# Swapping interface residues in a nanobody against an rRNA methyltransferase

The target is an rRNA methyltransferase from Bacillales.

Target sequence: MWIKGNGRLISITDESRVKFRTNISKSILDQLNKLAIENNTHVNYLIESGLVAVLSEGFISYNKELRPKDRVQYKTTYDKDLLENVKQFAKQHGLFINDVIEYSVKHINLENIKNSAYRNRVE

Starting nanobody, numbered sequentially along the chain: EVQLVESGGRLVRTGGSLRLSCAASGFSLSDYAMGWFRQAPGKEREVVAAILRSGSITWHADFVKGRFTISRDNAKNTVYLQMNSLKPEDTAVYYCAANETPKYWIQRENYDYWGQGTQVTVSS

The predicted pose of the binder on its target:
């Protein structure tokens, strides 16, 4: 979002992002927090990278018997379109959204991860 | 009357760079996920890169990773493909396509509108 240069500050809301709460394994969140610090980024950007990779494969091999027992509440923002694609993908495969999010972590691609300052940059 | 028109395809040498543009008329690209596809002679059309409405979520095929970059400028109603380090294997007709989100945006079957294509030829 831009701040106009006419001396007037404009409240900037990124309408392409939506807040979404779900329950994610605490162990996985701890791993993601460490990775986010190491790569100067945020956990939600890491998750988005993994989700893009999973959706591009169009396949998920998920074992419901191995669902984590340490899930805790996690709320953050996601690209609106991406989250809708994830919802459709989860429904198509008979999975919960958090199943797909957790599965995606092993597919994270670090090469083009958005950094901590990205949210405040012009899109 | 939806139209997508690609431009910028031409003959370039190996290692060269090229920027493709896709201009839309009759509709606003801001409502669509966009993709670049290519088709070499005797091969099926394949996805090269795709981008969601915000422009912040992109995907690139492994065979172009690090070399090509999709981008969009919704104010100009245009999508771009920056192609660097071109190889003879990149020779193809390149197509721009639009997908009504929230469909899976990297699958050819989900693209509703297609351009006519622009030829890219990479010589040794």
């Amino acid at each position: 979002m831009w701040i106009k240069g006419n001396g007037r500050l404009i409240s900037i809301t990124d309408e392409s992002r939506v807040k979404f709460r779900t329950n994610i394994s605490k162990s996985i969140l701890d791993q993601l927090n460490k990775l986010a610090i190491e790569n100067n980024t945020h956990v939600n950007y890491l998750i988005e990278s993994g989700l893009v990779a999973v959706l591009s494969e169009g396949f998920i091999s998920y074992n419901k018997e191995l669902r984590p027992k340490d899930r805790v509440q996690y709320k953050t923002t996601y690209d609106k379109d991406l989250l809708e694609n994830v919802k459709q993908f989860a429904k198509q495969h008979g999975l919960f959204i958090n199943d797909v999010i957790e599965y995606s972590v092993k597919h994270i691609n670090l090469e083009n991860i958005k950094n901590s300052a990205y949210r405040n940059r012009v899109e | 009357e939806v139209q997508l028109v690609e431009s910028g395809g031409r003959l370039v040498r190996t290692g060269g760079s090229l920027r493709l543009s896709c201009a839309a008329s009759g509709f606003s690209l801001s409502d669509y996920a966009m993709g670049w596809f290519r088709q070499a002679p005797g091969k099926e059309r394949e996805v090269v890169a795709a981008i969601l409405r915000s422009g912040s979520i992109t995907w690139h095929a492994d065979f172009v990773k690090g070399r090509f970059t999709i981008s969009r400028d919704n104010a100009k109603n245009t999508v771009y493909l920056q192609m660097n380090s071109l190889k003879p294997e990149d020779t193809a007709v390149y197509y721009c396509a639009a997908n009504e989100t929230p469909k899976y945006w990297i699958q050819r079957e989900n693209y509703d509108y297609w351009g006519q294509g622009t030829q890219v030829t990479v010589s040794s």

Every structure and every verdict on binding here is computed, not measured.

## 1. R53S and S56R

Together, R53S and S56R give a large predicted loss. In the starting binder's CDR2, Arg53 forms a salt bridge with target Asp81, and Ser56 rests against target Tyr118. The mutant has no reliable pose, plausibly in part because serine cannot replace that charge pair. The starting design remains the template, the best design so far and the basis for the next swaps.

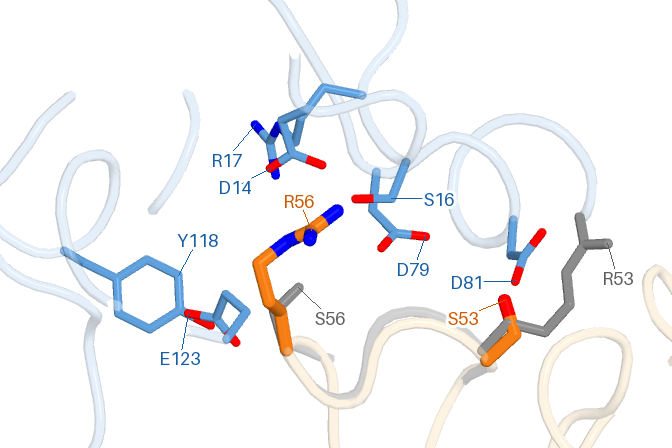
R53S and S56R overlaid on the template's pose near target Asp81 and Tyr118, with old side chains gray, new ones orange and target residues blue. Dashes in these pictures mark polar contacts in a single prediction; the text goes by what most predictions agree on, which may be fewer bonds.

## 2. L52F and I57R

The L52F and I57R mutant is expected to be a far weaker binder and is dropped. In the template, CDR2's Leu52 lies against target Asp81 and Leu82, while binder Ile57 meets target Glu48 and Asp79. Both replacements are bigger and may crowd this patch, though the model cannot place the mutant well enough to tell.

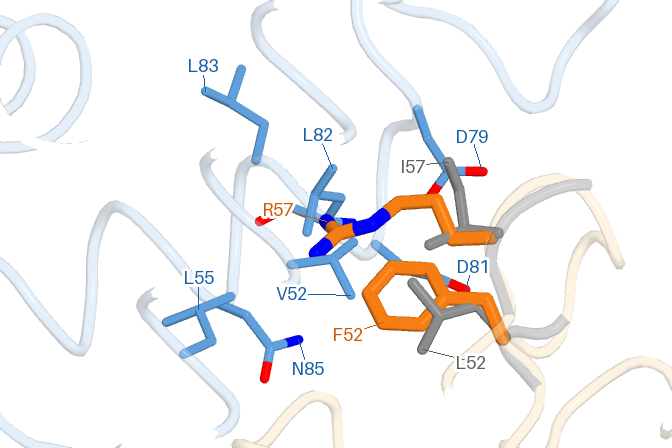
L52F and I57R laid onto the template's pose beside target Asp79, Asp81 and Leu82.

## 3. L52T and P102Y

Pairing L52T with P102Y is predicted to destabilize the complex severely, so the template stands. Threonine offers less nonpolar surface than leucine to target Leu82. In CDR3, tyrosine puts a large ring where Pro102 makes a backbone hydrogen bond with target Asn85. No dependable pose emerges, and either swap could be responsible.

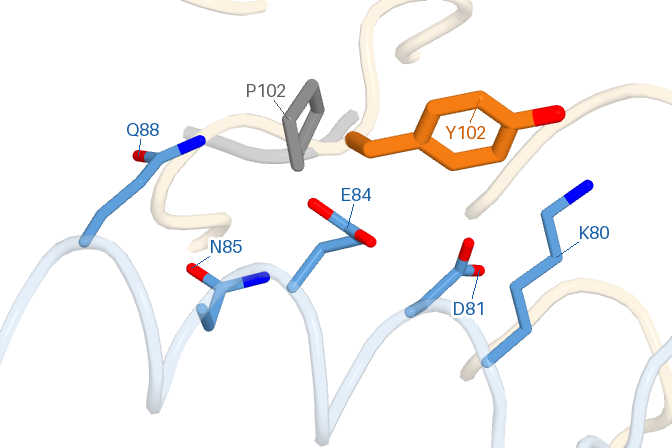
P102Y among target Asp81, Glu84, Asn85 and Gln88.

## 4. S56I and P102S

S56I with P102S brings a large predicted gain, and this mutant becomes the template. Binder Ser102 keeps the backbone hydrogen bond with target Asn85 and adds packing against Asp81, one helical turn away. Binder Ile56 makes no consistent contact where serine touched target Tyr118, but its neighbor Ile57 now reaches target Leu82. Removing proline's constraint may let CDR3 settle against the helix, although the two swaps cannot be credited separately.

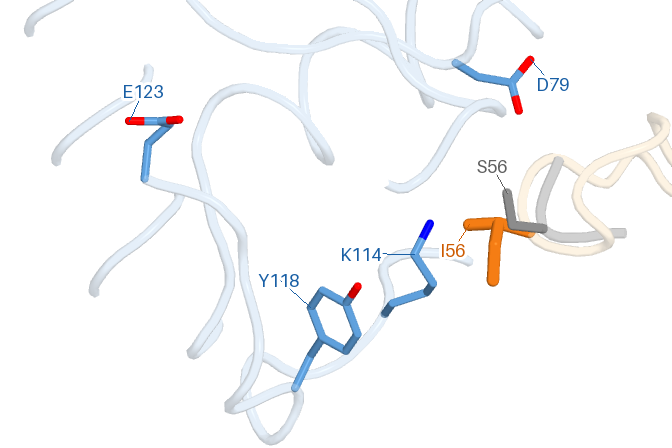
S56I with target Asp79, Lys114 and Tyr118.

## 5. S102R and Y104N

The CDR3 swaps S102R and Y104N are predicted to strengthen binding, and both carry forward. Binder Arg102 retains serine's contacts and adds a salt bridge to target Asp81. Binder Asn104 keeps the backbone hydrogen bond with target Asn85 but gives up tyrosine's contacts with target Gln88 and Gln92. Meanwhile, binder Arg53 loses a backbone hydrogen bond with Asp81 and sits near the like charge of target Lys80. The new charge pair may outweigh these costs.

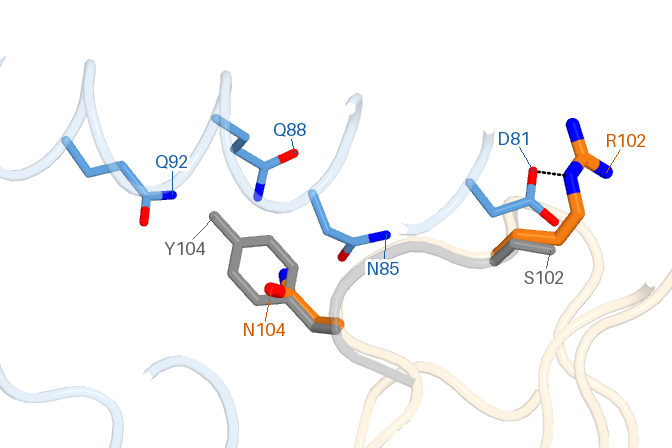
S102R and Y104N beside target Asp81, Asn85, Gln88 and Gln92.

## 6. D31S and R102S

A predicted loss follows from D31S and R102S, so neither is kept. Binder position 31, in CDR1, has no regular target contact with either side chain. Binder Ser102 preserves the packing on target Asp81 and the backbone bond with target Asn85, but it cannot form the salt bridge. That missing charge pair is the likelier cause, though an indirect effect of D31S is possible.

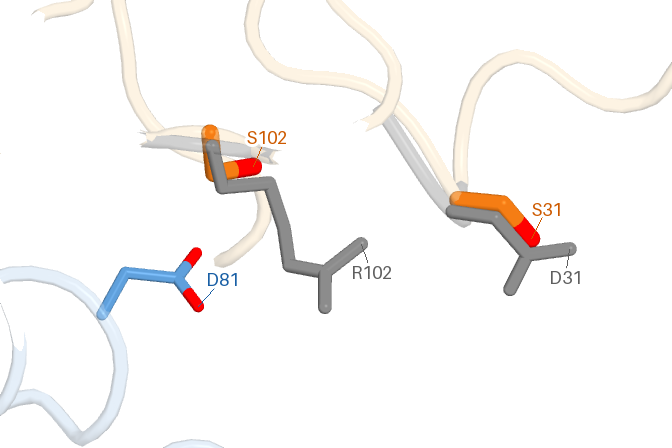
D31S and R102S, shown with target Asp81.

## 7. R102Y and N104H

R102Y plus N104H is predicted to weaken binding sharply, leaving the template unchanged. Both original residues make backbone hydrogen bonds with target Asn85, and binder Arg102 also pairs with target Asp81. Tyrosine removes that charge, and two new rings may fit poorly along the helix, but the mutant's position is too uncertain to confirm this.

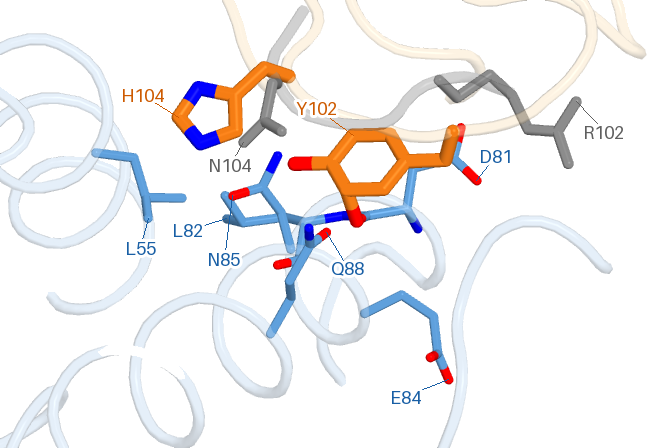
R102Y and N104H near target Leu55, Asp81, Asn85 and Gln88.

## 8. S54M and N104S

With S54M and N104S, the predicted loss is large and the mutant is set aside. The hydroxyl of CDR2's Ser54 suits its hydrogen bond to target Asp79, which methionine's long nonpolar side chain cannot reproduce. Serine at binder position 104 could in principle keep the backbone bond with target Asn85, but there is no trustworthy pose in which to check.

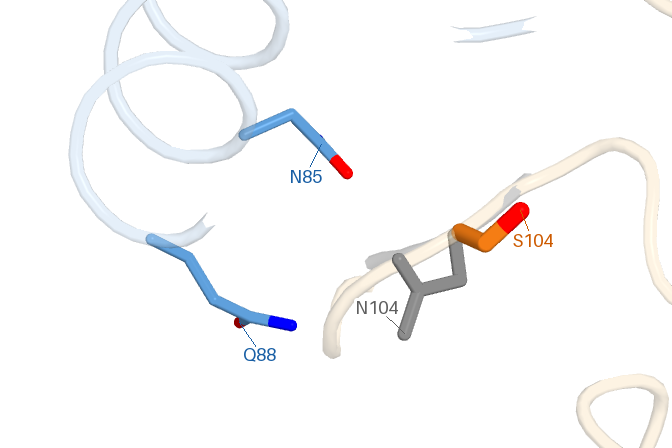
N104S superimposed on the template's pose next to target Asn85 and Gln88.

## 9. L52V and I106L

Combining L52V and I106L is expected to make a much weaker binder, and the template stays. Binder Leu52 contacts target Asp81 and Leu82, while CDR3's Ile106 leans on target Ser56. Both swaps preserve hydrophobicity while changing length or branching, yet no convincing complex forms. Shape may therefore matter at one or both sites.

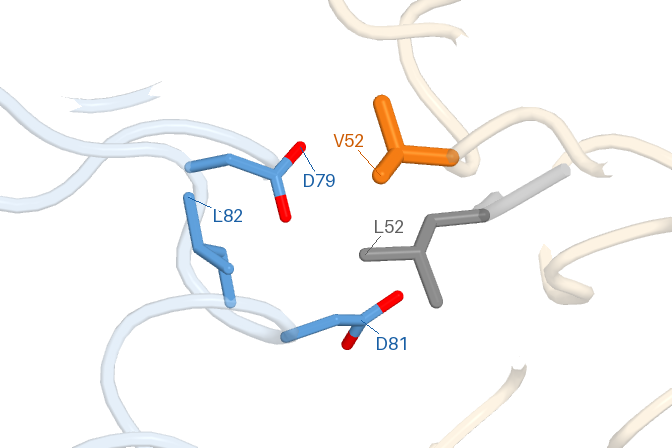
L52V alongside target Asp79, Asp81 and Leu82.

## 10. R53S and Q107V

R53S and Q107V are predicted to destabilize the complex greatly and are discarded. Binder Gln107 only grazes target Leu55, whereas binder Arg53 holds a salt bridge with target Asp81. Serine would relieve any repulsion from target Lys80, but the lack of a settled pose suggests the bridge is worth more than that relief.

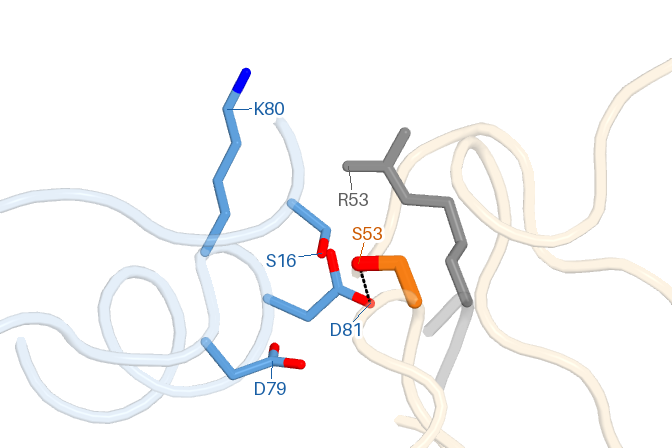
R53S near target Asp79, Lys80 and Asp81.

## 11. R53H and R102L

The mutant carrying R53H and R102L shows a large predicted loss and goes no further. It replaces both arginines that pair with target Asp81. Histidine is shorter and mostly uncharged at neutral pH, and leucine is nonpolar, so losing both salt bridges may be why the model finds no clear binding mode.

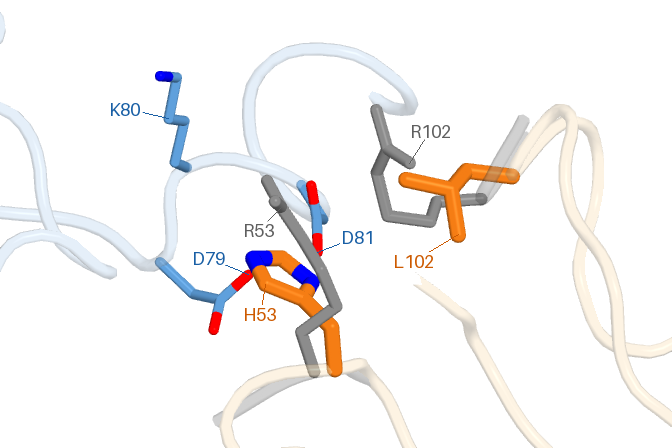
R53H and R102L placed on the template's pose by target Asp79, Lys80 and Asp81.

## 12. I57L and R102Q

Binding is predicted to weaken greatly with I57L and R102Q, so the template holds. Binder Ile57 fits against target Glu48, Asp79 and Leu82, and leucine's different branching could disturb that fit. Glutamine can donate hydrogen bonds but lacks arginine's charge for target Asp81. The mutant cannot be placed reliably, which leaves both explanations open.

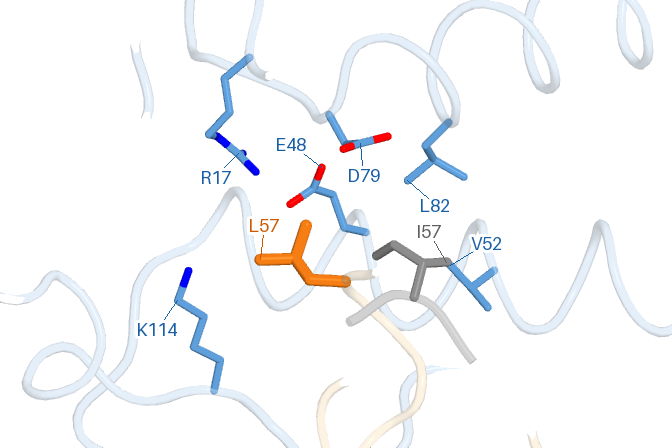
I57L among target Glu48, Val52, Asp79 and Leu82.

## 13. L52I and I56R

L52I with I56R produces a large predicted loss and is not adopted. Binder Ile52 touches target Asp79 instead of leucine's partners, Asp81 and Leu82. Binder Ile56, which lies against target Tyr118 in the current template, becomes an arginine paired with target Asp14. The new salt bridge apparently does not make up for the displaced packing.

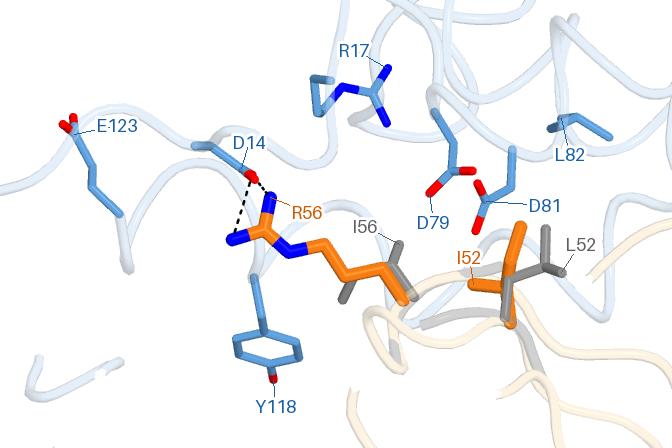
L52I and I56R with target Asp14, Asp79, Leu82 and Tyr118.

## 14. L52Y and I56E

A far weaker binder is expected from L52Y and I56E, and neither swap is retained. Tyrosine may be too bulky for leucine's place against target Asp81 and Leu82, while glutamate puts a charge where isoleucine meets target Tyr118. Both ideas are tentative because the mutant has no well-defined pose.

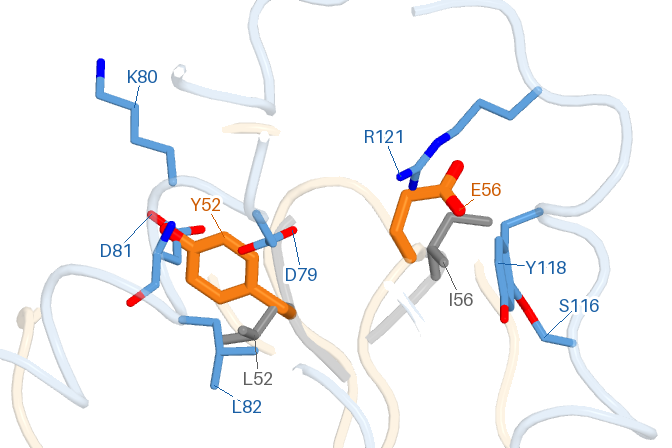
L52Y and I56E overlaid on the template's pose near target Asp81, Leu82 and Tyr118.

## 15. R53N and R102I

Introducing R53N and R102I is predicted to destabilize the complex badly, so both arginines stay in the template. Neither asparagine nor isoleucine can form a salt bridge with target Asp81, and no credible pose is found. As in mutant 11, the result suggests that this aspartate favors a positive partner.

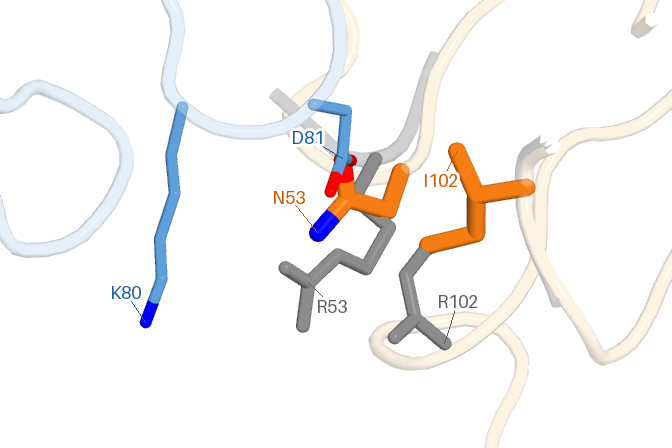
R53N and R102I laid onto the template's pose beside target Lys80 and Asp81.

## 16. N104T and W105F

For N104T with W105F, the predicted loss is large, and the template is unchanged. Binder Asn104 makes a backbone hydrogen bond with target Asn85, and binder Trp105 sits against target Val52. Threonine's branching could distort the loop, or the smaller ring could alter its packing. With the placement uncertain, the contacts cannot say which.

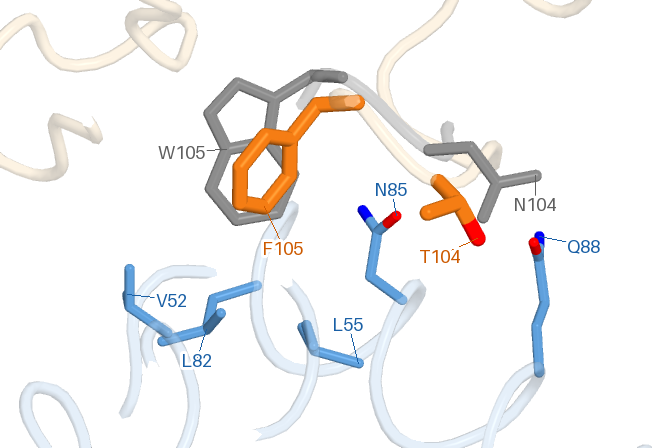
N104T and W105F near target Val52, Leu55 and Asn85.

## 17. I56S and W105F

I56S with W105F is predicted to stabilize the complex, making this mutant the template. Binder Ser56 trades isoleucine's contact with target Tyr118 for a backbone hydrogen bond with target Lys114. Binder Phe105 packs against target Leu55 instead of Val52 and makes a backbone bond with target Asn85, while binder Asn104 switches from Asn85 to the backbone of Leu55.

Binder Arg53 also gains packing and a backbone bond with target Asp81 and is no longer close to target Lys80, although binder Arg102 stops packing against Asp81. Since W105F appears in mutant 16 too, the opposite outcomes point to the accompanying swaps. Phenylalanine may need asparagine beside it, Ser56 may supply the gain, or both.

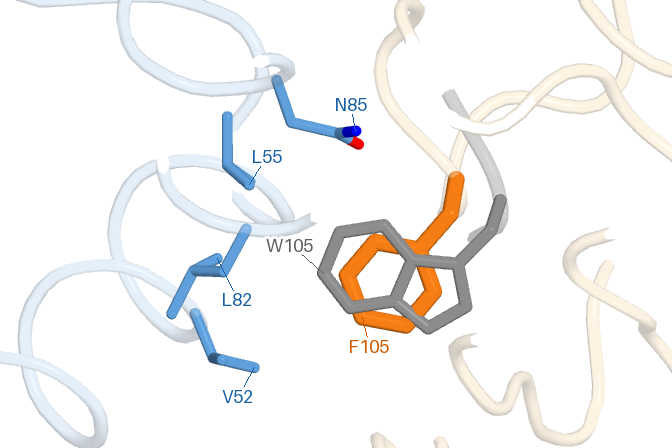
W105F among target Val52, Leu55, Leu82 and Asn85.

## 18. F105Y and I106M

F105Y and I106M are predicted to weaken binding by a wide margin and are rejected. Binder Tyr105 lies against target Asn85, without phenylalanine's backbone bond there or its contact with target Leu55. Binder Met106 keeps isoleucine's contacts with target Leu55 and Ser56 and adds Val52. Despite some new packing elsewhere, binder Arg53 and Ser56 lose their backbone bonds with target Asp81 and Lys114, respectively. The extra packing seems a poor exchange for those hydrogen bonds.

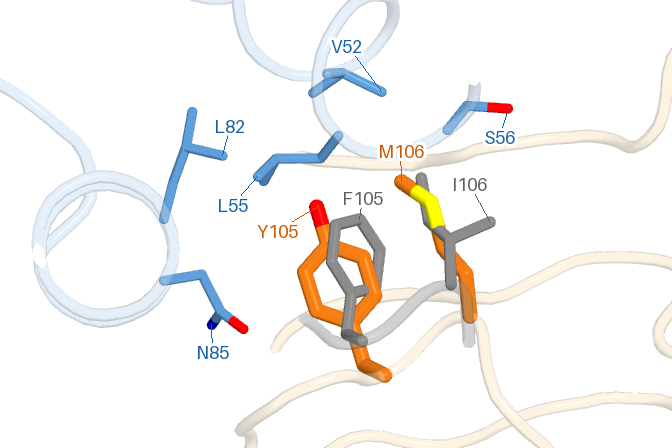
F105Y and I106M beside target Val52, Leu55, Ser56 and Asn85.

## What this target wants from a binder

The best design is mutant 17, a large predicted gain over the start with a confidently modelled interface. Its net swaps are P102R, Y104N and W105F, since position 56 returns to serine.

Final sequence: EVQLVESGGRLVRTGGSLRLSCAASGFSLSDYAMGWFRQAPGKEREVVAAILRSGSITWHADFVKGRFTISRDNAKNTVYLQMNSLKPEDTAVYYCAANETRKNFIQRENYDYWGQGTQVTVSS

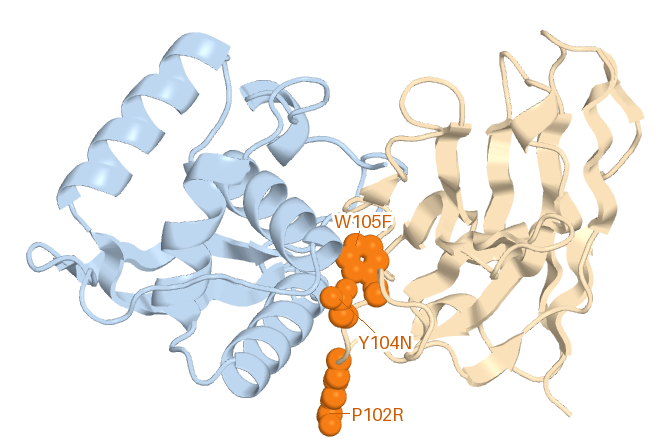
The final complex, with the target pale blue, the binder pale orange and the side chains that differ from the start as orange spheres.

In CDR2, the predictions favor the original residues: Leu52 and Ile57 as aliphatic partners for the patch around target Leu82, a positive Arg53 for target Asp81, and a small hydrogen-bonding Ser54 for target Asp79. Binder Ser56 adds a backbone bond with target Lys114. Binder Trp59, which is never varied, covers target Val52 and Ser56.

In CDR3, they favor a polar Asn104, an aromatic Phe105 and an aliphatic Ile106 gathered around target Leu55, with a backbone bond to target Asn85 and binder Lys103 against target Gln88. Arginine appears preferable at binder position 102, although its earlier salt bridge is not among the final model's steady contacts.

The predictions disfavor mutants that reshape binder Leu52 or Ile57, remove Arg53, put a charge at position 56, or place tyrosine or a branched hydrophobic residue at 102. Every swap is tested with a partner, so these preferences are inferred from pairs. Overall, the models favor positive charge at target Asp81, flanked by closely fitted nonpolar side chains and intact backbone hydrogen bonds.